An arginine on one of the strands of large ribosomal subunit protein uL14, from Mesomycoplasma hyopneumoniae, marks the site addressed here. Its long, positively charged side chain lies beside a patch of isoleucine and valines, and the binder facing it is a nanobody. All structures and binding effects described here come from computational prediction, and none has been measured in an experiment.

Target sequence: MLQELSRLNVADNTGAKIVGVIRNLGGSVKKTSNIGDIVVVSVKKAIPNGMLKEGQVVKALIVRSTYGLRRKNGTHIKFDDNAVVIIKEDGTPRGTRVFGPIAREIREKGYLKIASLAQEVL

Starting nanobody: EVQLVESGGGLVQPGGSLTLSCAASGFTISNFDLAWYRQAPGKKRELVAYIFTDGDPSYMKSVKGRFTISRDNAKNSVYLQMNSLRAEDTAVYYCAAHNLKRGEQYWGQGTLVTVSS

Co-folded model of the target and the binder:
């Protein structure tokens, strides 16, 4: 599980590379974040001419975590990093490409555009 | 003209306290999240404290319990109470306002805080 101000990789082409979590928007008492949660993040590292700049505050969807999650069939999936996709207010991706695998729970939660941009859904 | 103007910076000894103020003009802060950032010499600017429109705060790990962010929508201002100051808190502190729905972002000019014995 991810705590407030945790660092996350950005798995899209918005130009942001690393973000820090400010708040989880998924619940009023929730102090940790995981795959499928929407978070408010600040951009900690960005490329010079990208869509997003350092210090900018945006919404993002967690698509990978090293903590992972347990599925109903008893399997547990974990990823090699903690990663987000930057999203618009309506939940669609701000970028046009998604890098690396994402959890299939992203598709199951209805983030179909984000899932369609991913090369691999696990 | 949209402005954020910081004040309250200065020289303070370790263990001391300081209150930073930031007054907004040219817009009302009620629809904005507000934040304090800092930048030490040779370092990247970092988010220190964030306060949502509903008054809920969030802090970077190293300042949690020592710093308090607050907002006063009636005075169109945001504050940072800094207690138990340490040498590593020395930086230029910037006020910022963020409207996530519109993508609007405004920055202040910064105020210097020096923590030195």
């Amino acid at each position: 599980m991810l705590q407030e101000l945790s660092r996350l990789n950005v798995a899209d082409n918005t130009g942001a590379k690393i973000v820090g979590v400010i708040r989880n928007l998924g619940g009023s008492v929730k102090k940790t974040s995981n795959i499928g949660d929407i978070v408010v993040v600040s951009v900690k590292k960005a490329i010079p001419n990208g869509m997003l700049k350092e210090g900018q505050v945006v919404k993002a969807l967690i698509v990978r975590s090293t903590y992972g999650l347990r599925r109903k069939n008893g399997t547990h999936i974990k990823f090699d990093d903690n990663a987000v996709v930057i999203i618009k207010e309506d939940g669609t991706p701000r970028g046009t490409r998604v890098f690396g695998p994402i959890a299939r729970e992203i598709r199951e939660k209805g983030y179909l555009k984000i899932a369609s941009l991913a090369q691999e859904v696990l | 003209e949209v402005q954020l103007v910081e004040s309250g910076g200065g020289l303070v000894q370790p263990g001391g306290s300081l209150t930073l103020s930031c007054a907004a003009s040219g817009f009302t802060i009620s629809n904005f999240d507000l934040a304090w950032y800092r930048q030490a010499p040779g370092k990247k600017r970092e988010l220190v404290a964030y306060i949502f429109t509903d008054g809920d705060p969030s802090y970077m790990k190293s300042v949690k319990g020592r710093f308090t962010i607050s907002r006063d929508n009636a005075k169109n201002s945001v504050y940072l109470q800094m207690n138990s100051l340490r040498a590593e808190d020395t930086a230029v502190y910037y006020c910022a306002a963020h409207n996530l729905k519109r993508g609007e972002q405004y920055w202040g000019q910064g105020t210097l805080v020096t923590v030195s014995s």

Numbering runs sequentially along each chain and follows no antibody convention. In the starting model, binder Asp54 and Asp56 form salt bridges with that arginine, target Arg23. Binder Leu47, Tyr50, Phe52, His98 and Leu100 together cover target Ile22, Val40, Val57 and Val58. Each mutant is built on the best design so far, the incumbent, and compared with it.

## Mutant 1: Asp33Ser

Asp33Ser, in CDR1, is predicted to be severely damaging. Asp33 has no steady contact with the target, yet the serine mutant cannot be placed reliably on it. The contacts do not explain this, though an indirect role in shaping the binder's loops is possible. Asp33 stays.

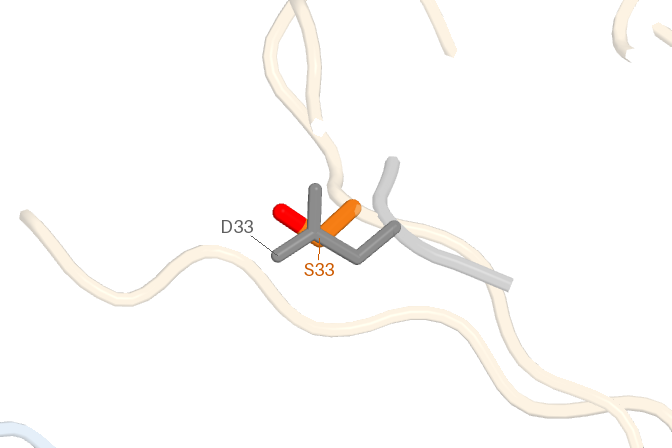
Asp33Ser, with the old side chain in gray and the new one in orange; target residues, blue in the close-ups, are too distant to appear here. Each close-up shows one of several predicted models, with close polar atoms joined by dashes; the discussion ignores those that don't recur across predictions.

## Mutant 2: Asp56Trp

Asp56Trp, in CDR2, ranks higher and becomes the incumbent. The aspartate's salt bridge to target Arg23 gives way to an indole ring lying against the same residue, while binder Leu100 loses contact with target Val58. Arginine offers a flat guanidinium group and an aliphatic stem, so covering it may be worth more than a second charge pair alongside that of binder Asp54.

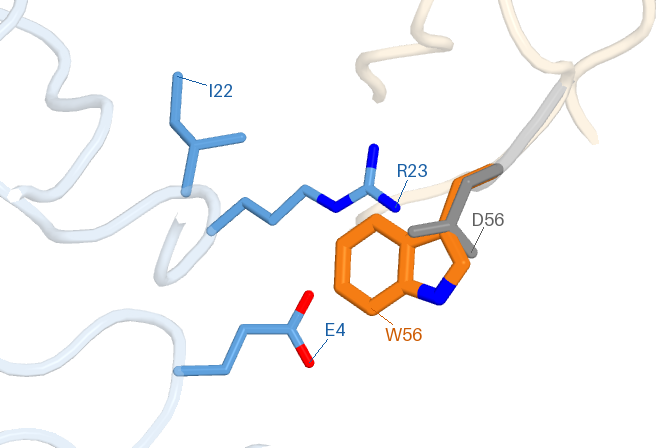
Asp56Trp with target Glu4, Ile22 and Arg23.

## Mutant 3: Tyr59Leu

The CDR2 mutation Tyr59Leu is expected to hurt. Tyrosine and leucine both only graze target Leu5, so the contacts offer no clear reason for the loss. The incumbent keeps Tyr59.

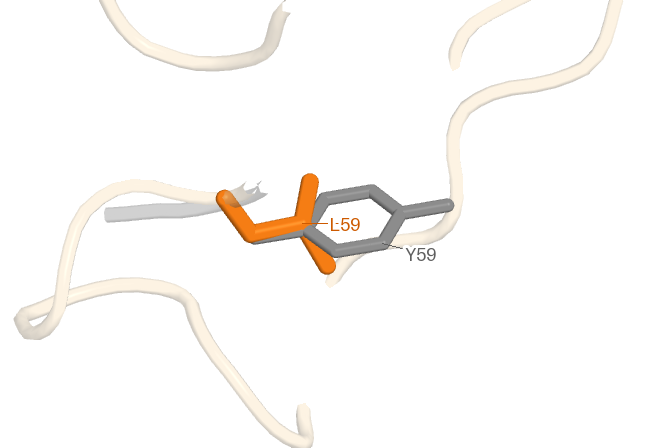
Tyr59Leu, with no target residue near enough to draw.

## Mutant 4: Ser58Lys + Tyr59Met

Ser58Lys + Tyr59Met is predicted to be tolerated, ranking about level with the incumbent. In CDR2, Ser58 rests against target Ile22 and hydrogen-bonds to its backbone; lysine keeps the packing without the bond. Methionine gives up the tyrosine's faint contact with target Leu5. The hydrogen bond appears replaceable, although one mutation could be masking the other. Neither is carried forward.

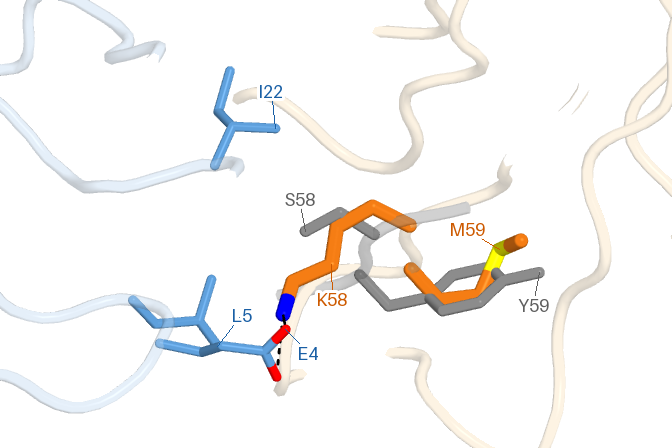
Ser58Lys + Tyr59Met with target Glu4, Leu5 and Ile22.

## Mutant 5: Trp56Glu

Trp56Glu is predicted to weaken binding. Like tryptophan, the glutamate lies along target Arg23, and it also restores a salt bridge. Both acidic residues have now ranked below tryptophan, which suggests that this position gains more from nonpolar surface than from complementary charge. Trp56 remains.

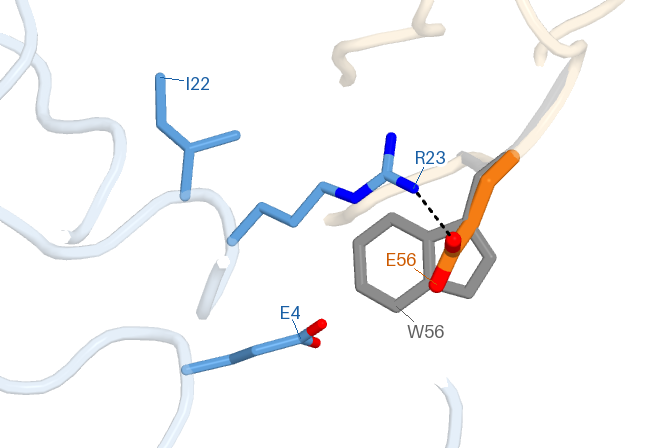
Trp56Glu with target Glu4, Ile22 and Arg23.

## Mutant 6: Trp56Asp + Leu100His

Trp56Asp + Leu100His ranks far lower and is dropped. In the incumbent, Trp56 covers target Arg23 and Leu100, in CDR3, sits on target Val40 and Val57; the mutant has no dependable binding mode. Returning to Asp56 undoes an earlier gain, but the starting design forms a defined interface with that aspartate. The histidine is the only difference from the start, and its polar ring is probably a poor partner for the valines.

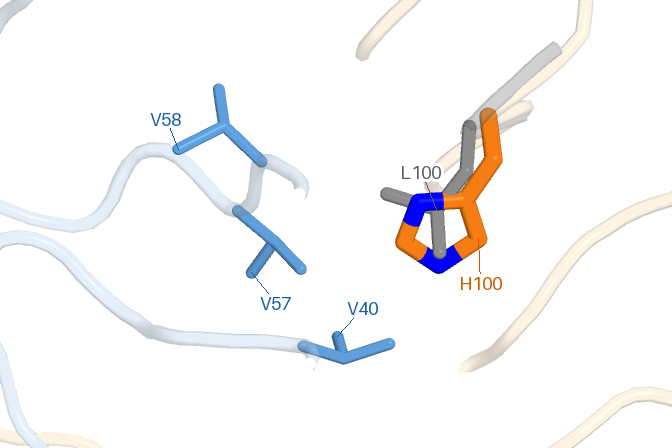
Leu100His, with the mutant laid onto the earlier design's pose, beside target Val40, Val57 and Val58.

## Mutant 7: Asp54Glu

Asp54Glu, in CDR2, is expected to hurt badly. Asp54 supplies the remaining salt bridge to target Arg23, and with glutamate the modelled complex becomes uncertain. The charge is unchanged, so the likely problem is geometry: an extra methylene can displace the carboxylate or disturb the loop. Asp54 is retained.

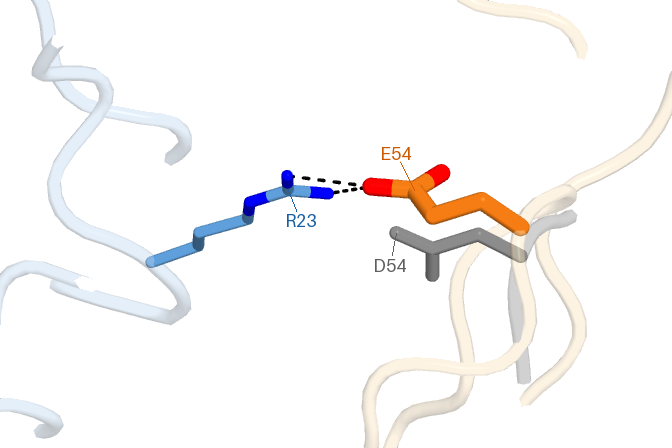
Asp54Glu with target Arg23.

## Mutant 8: Ser58Asp

With Ser58Asp, binding is predicted to weaken sharply. Serine contacts target Ile22 and bonds to its backbone, whereas the aspartate mutant finds no convincing placement. Losing the bond seems an insufficient reason, since the mutant carrying Lys58 manages without it. More plausibly, a negative charge is unwelcome beside the target's nonpolar Ile22 and acidic Glu4. The incumbent stands.

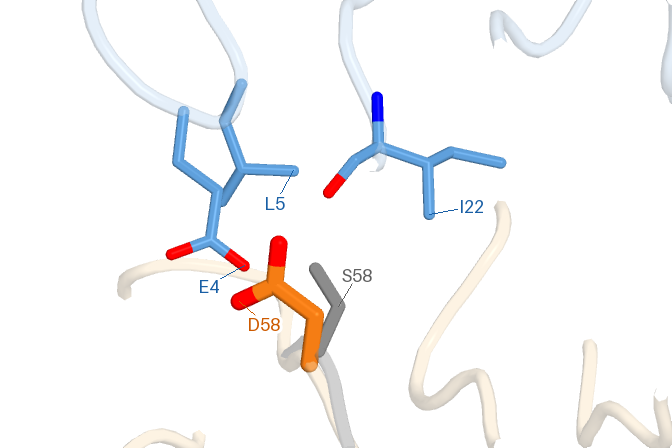
Ser58Asp, superimposed on the earlier design's pose, with target Glu4, Leu5 and Ile22.

## Mutant 9: Leu100Arg

Leu100Arg is predicted to be highly damaging and is set aside. Leucine meets target Val40 and Val57, hydrocarbon against hydrocarbon, while the arginine mutant yields no trustworthy arrangement. Valine side chains cannot replace the water that a charged group sheds on burial, which may explain the result and echoes the histidine case.

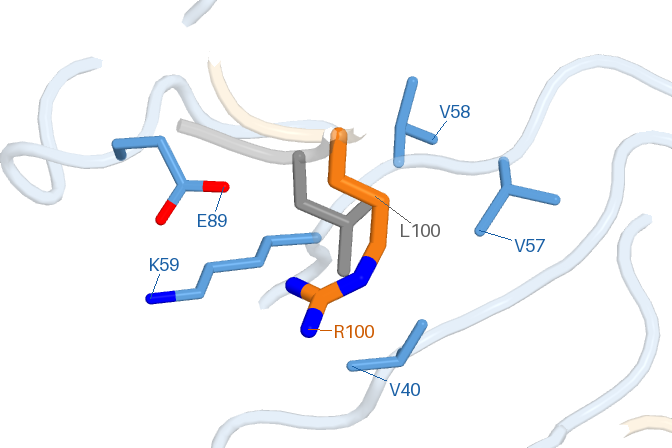
Leu100Arg with target Val40, Val57, Val58, Lys59 and Glu89.

## Mutant 10: Lys101Ala

Lys101Ala, in CDR3, is predicted to be advantageous and joins Trp56 in the incumbent. The lysine only brushes target Glu89, forming no salt bridge, and alanine's contact is similarly slight. The contacts leave the gain unexplained; removing a flexible, charged side chain that has no firm partner is one possible benefit.

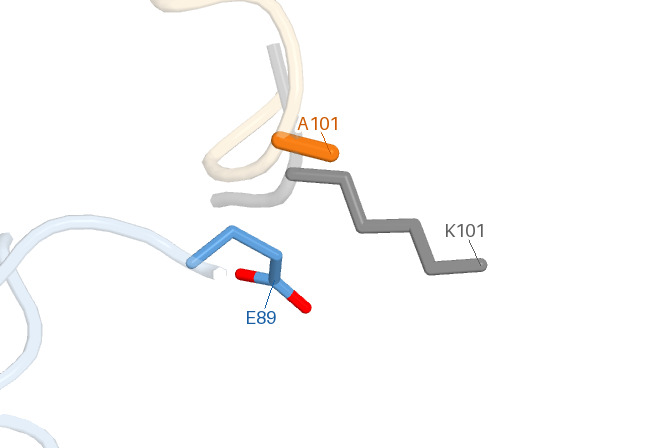
Lys101Ala with target Glu89.

## Mutant 11: His98Ile

His98Ile, also in CDR3, is predicted to strengthen binding and is carried forward. Both side chains lean on target Val57, but the branched hydrocarbon of isoleucine plausibly suits a valine better than a polar imidazole does. Binder Gln105 also gains a hydrogen bond to the backbone of target Val57, suggesting that the loop settles more snugly along this strand.

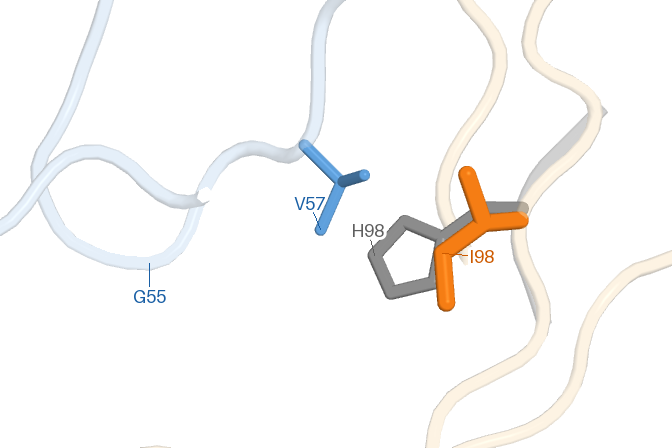
His98Ile with target Gly55 and Val57.

## Mutant 12: Trp56Ile

Trp56Ile leaves the ranking essentially unchanged. Isoleucine takes over the tryptophan's contact with target Arg23, and binder framework residue Trp107 comes to rest on target Gly55. An aromatic ring therefore seems unnecessary at position 56, where another sizeable nonpolar side chain serves about as well. With no gain, the incumbent keeps Trp56.

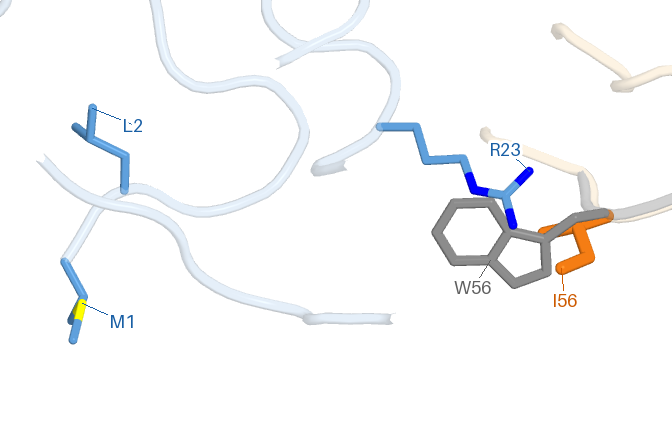
Trp56Ile with target Met1, Leu2 and Arg23.

## Mutant 13: Pro57Thr + Ser58Tyr

The CDR2 pair Pro57Thr + Ser58Tyr is expected to help, and both mutations enter the incumbent. Neither proline nor threonine at binder position 57 holds a steady target contact. Ser58, which by this stage hydrogen-bonds to target Glu4 and the Ile22 backbone, is replaced by a tyrosine lying against Ile22. Broader nonpolar contact may outweigh the lost bonds, or removing proline may relax the backbone. Neither mutation is tested alone, so the credit belongs to the pair.

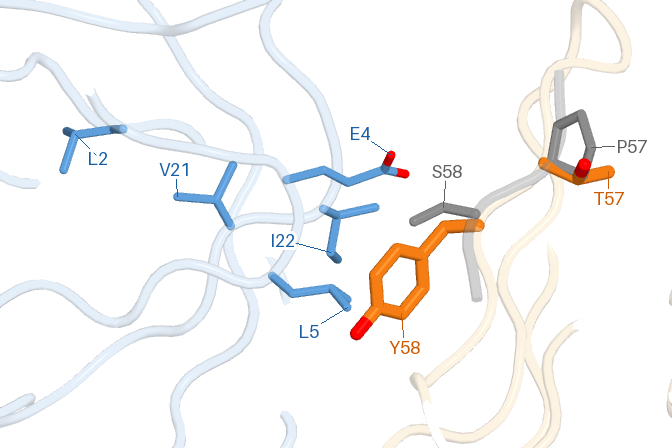
Pro57Thr + Ser58Tyr with target Leu2, Glu4, Leu5, Val21 and Ile22.

## Mutant 14: Phe52Leu + Asp54Tyr

Phe52Leu + Asp54Tyr ranks much lower and is not kept. In CDR2, Phe52 spans target Ile22, Arg23 and Val40, while Asp54 pairs with Arg23. With the broad ring and the negative charge both gone, the binder's position on the target is unresolved. Either loss could be responsible, or both.

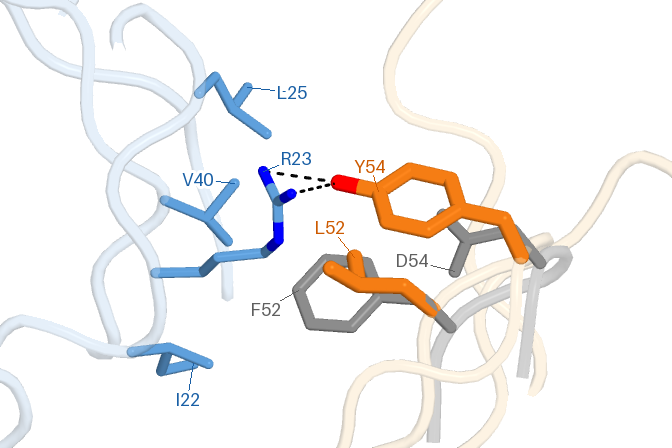
Phe52Leu + Asp54Tyr with target Ile22, Arg23, Leu25 and Val40.

## Mutant 15: Leu100Lys + Ala101Arg

Leu100Lys + Ala101Arg is predicted to weaken binding greatly. In the incumbent, Leu100 covers target Val40, Val57 and Val58, and Ala101 now sits against target Glu89. Lysine leaves the valines and merely skims Glu89, while arginine makes only glancing contact with target Glu89 and Arg94. Binder Ile98 also loses target Val57, and a new hydrogen bond from the binder's Gly103 backbone to target Gln56 does not compensate. Uncovering the valines is a likely cause, consistent with Leu100Arg, though Arg101 may contribute. Both mutations are discarded.

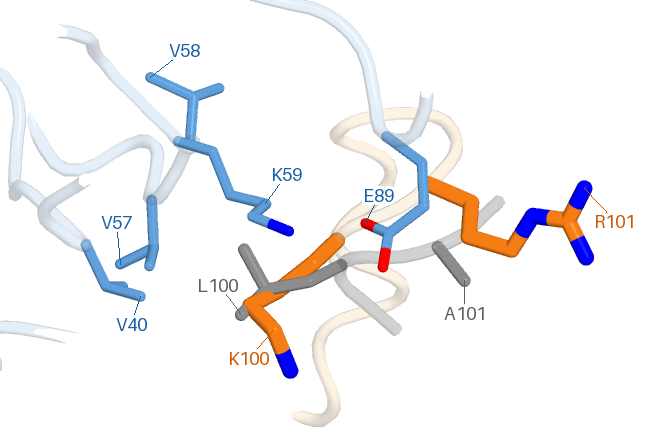
Leu100Lys + Ala101Arg with target Val40, Val57, Val58, Lys59 and Glu89.

## Mutant 16: Leu100Ile

Leu100Ile is predicted to be tolerated, with no appreciable change in rank. Isoleucine preserves the contacts with target Val40, Val57 and Val58 and also reaches target Lys59. Nonpolar character appears to matter more here than the position of the branch. Leu100 stays.

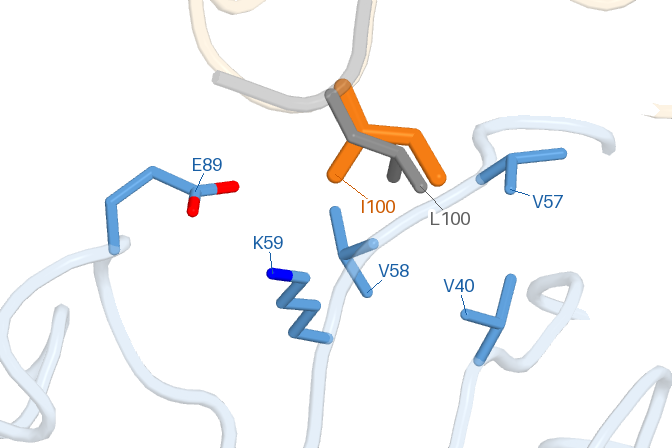
Leu100Ile with target Val40, Val57, Val58, Lys59 and Glu89.

## The final incumbent

The best design overall is mutant 13, carrying Asp56Trp + Pro57Thr + Ser58Tyr + His98Ile + Lys101Ala. It ranks far higher than the starting nanobody, and its interface is predicted with confidence.

Final sequence: EVQLVESGGGLVQPGGSLTLSCAASGFTISNFDLAWYRQAPGKKRELVAYIFTDGWTYYMKSVKGRFTISRDNAKNSVYLQMNSLRAEDTAVYYCAAINLARGEQYWGQGTLVTVSS

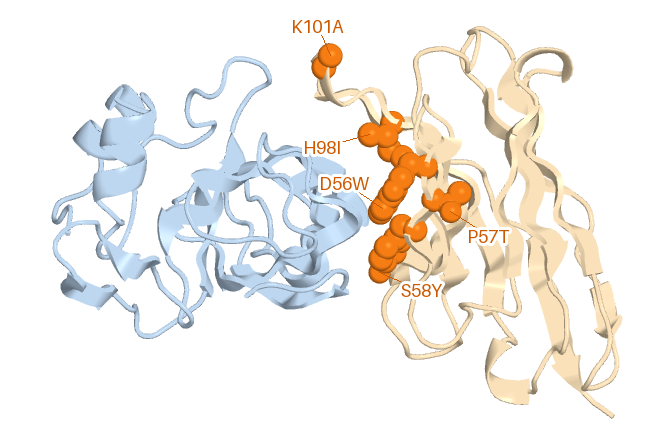
The whole final complex, with the target in pale blue, the binder in pale orange and the side chains that differ from the start as orange spheres.

## What this target wants

The predictions favor nonpolar cover for the target's Ile22 and neighboring valines. Binder Leu47, Tyr50, Phe52 and Tyr58 gather around Ile22, with Tyr58 supported only in combination with Thr57. Over the valines, the preferred binder residues are isoleucine at 98 and leucine or isoleucine at 100, followed by a small alanine at 101. Target Arg23 is best served by a short acidic partner, binder Asp54, together with nonpolar tryptophan or isoleucine at 56.

Around this core, binder Tyr37 and Gln105 hydrogen-bond to the backbone of target Gly55, Gln105 also bonds to that of target Val57, and binder Lys44 pairs with target Glu54. No mutant tests these modelled contacts directly.

On the binder, the predictions argue against histidine or positive charge at 100, acidic residues at 56 or 58, lengthening Asp54, and replacing Phe52 and Asp54 together. They also favor keeping Asp33 over serine and Tyr59 over leucine, even though those positions make little or no contact with the target.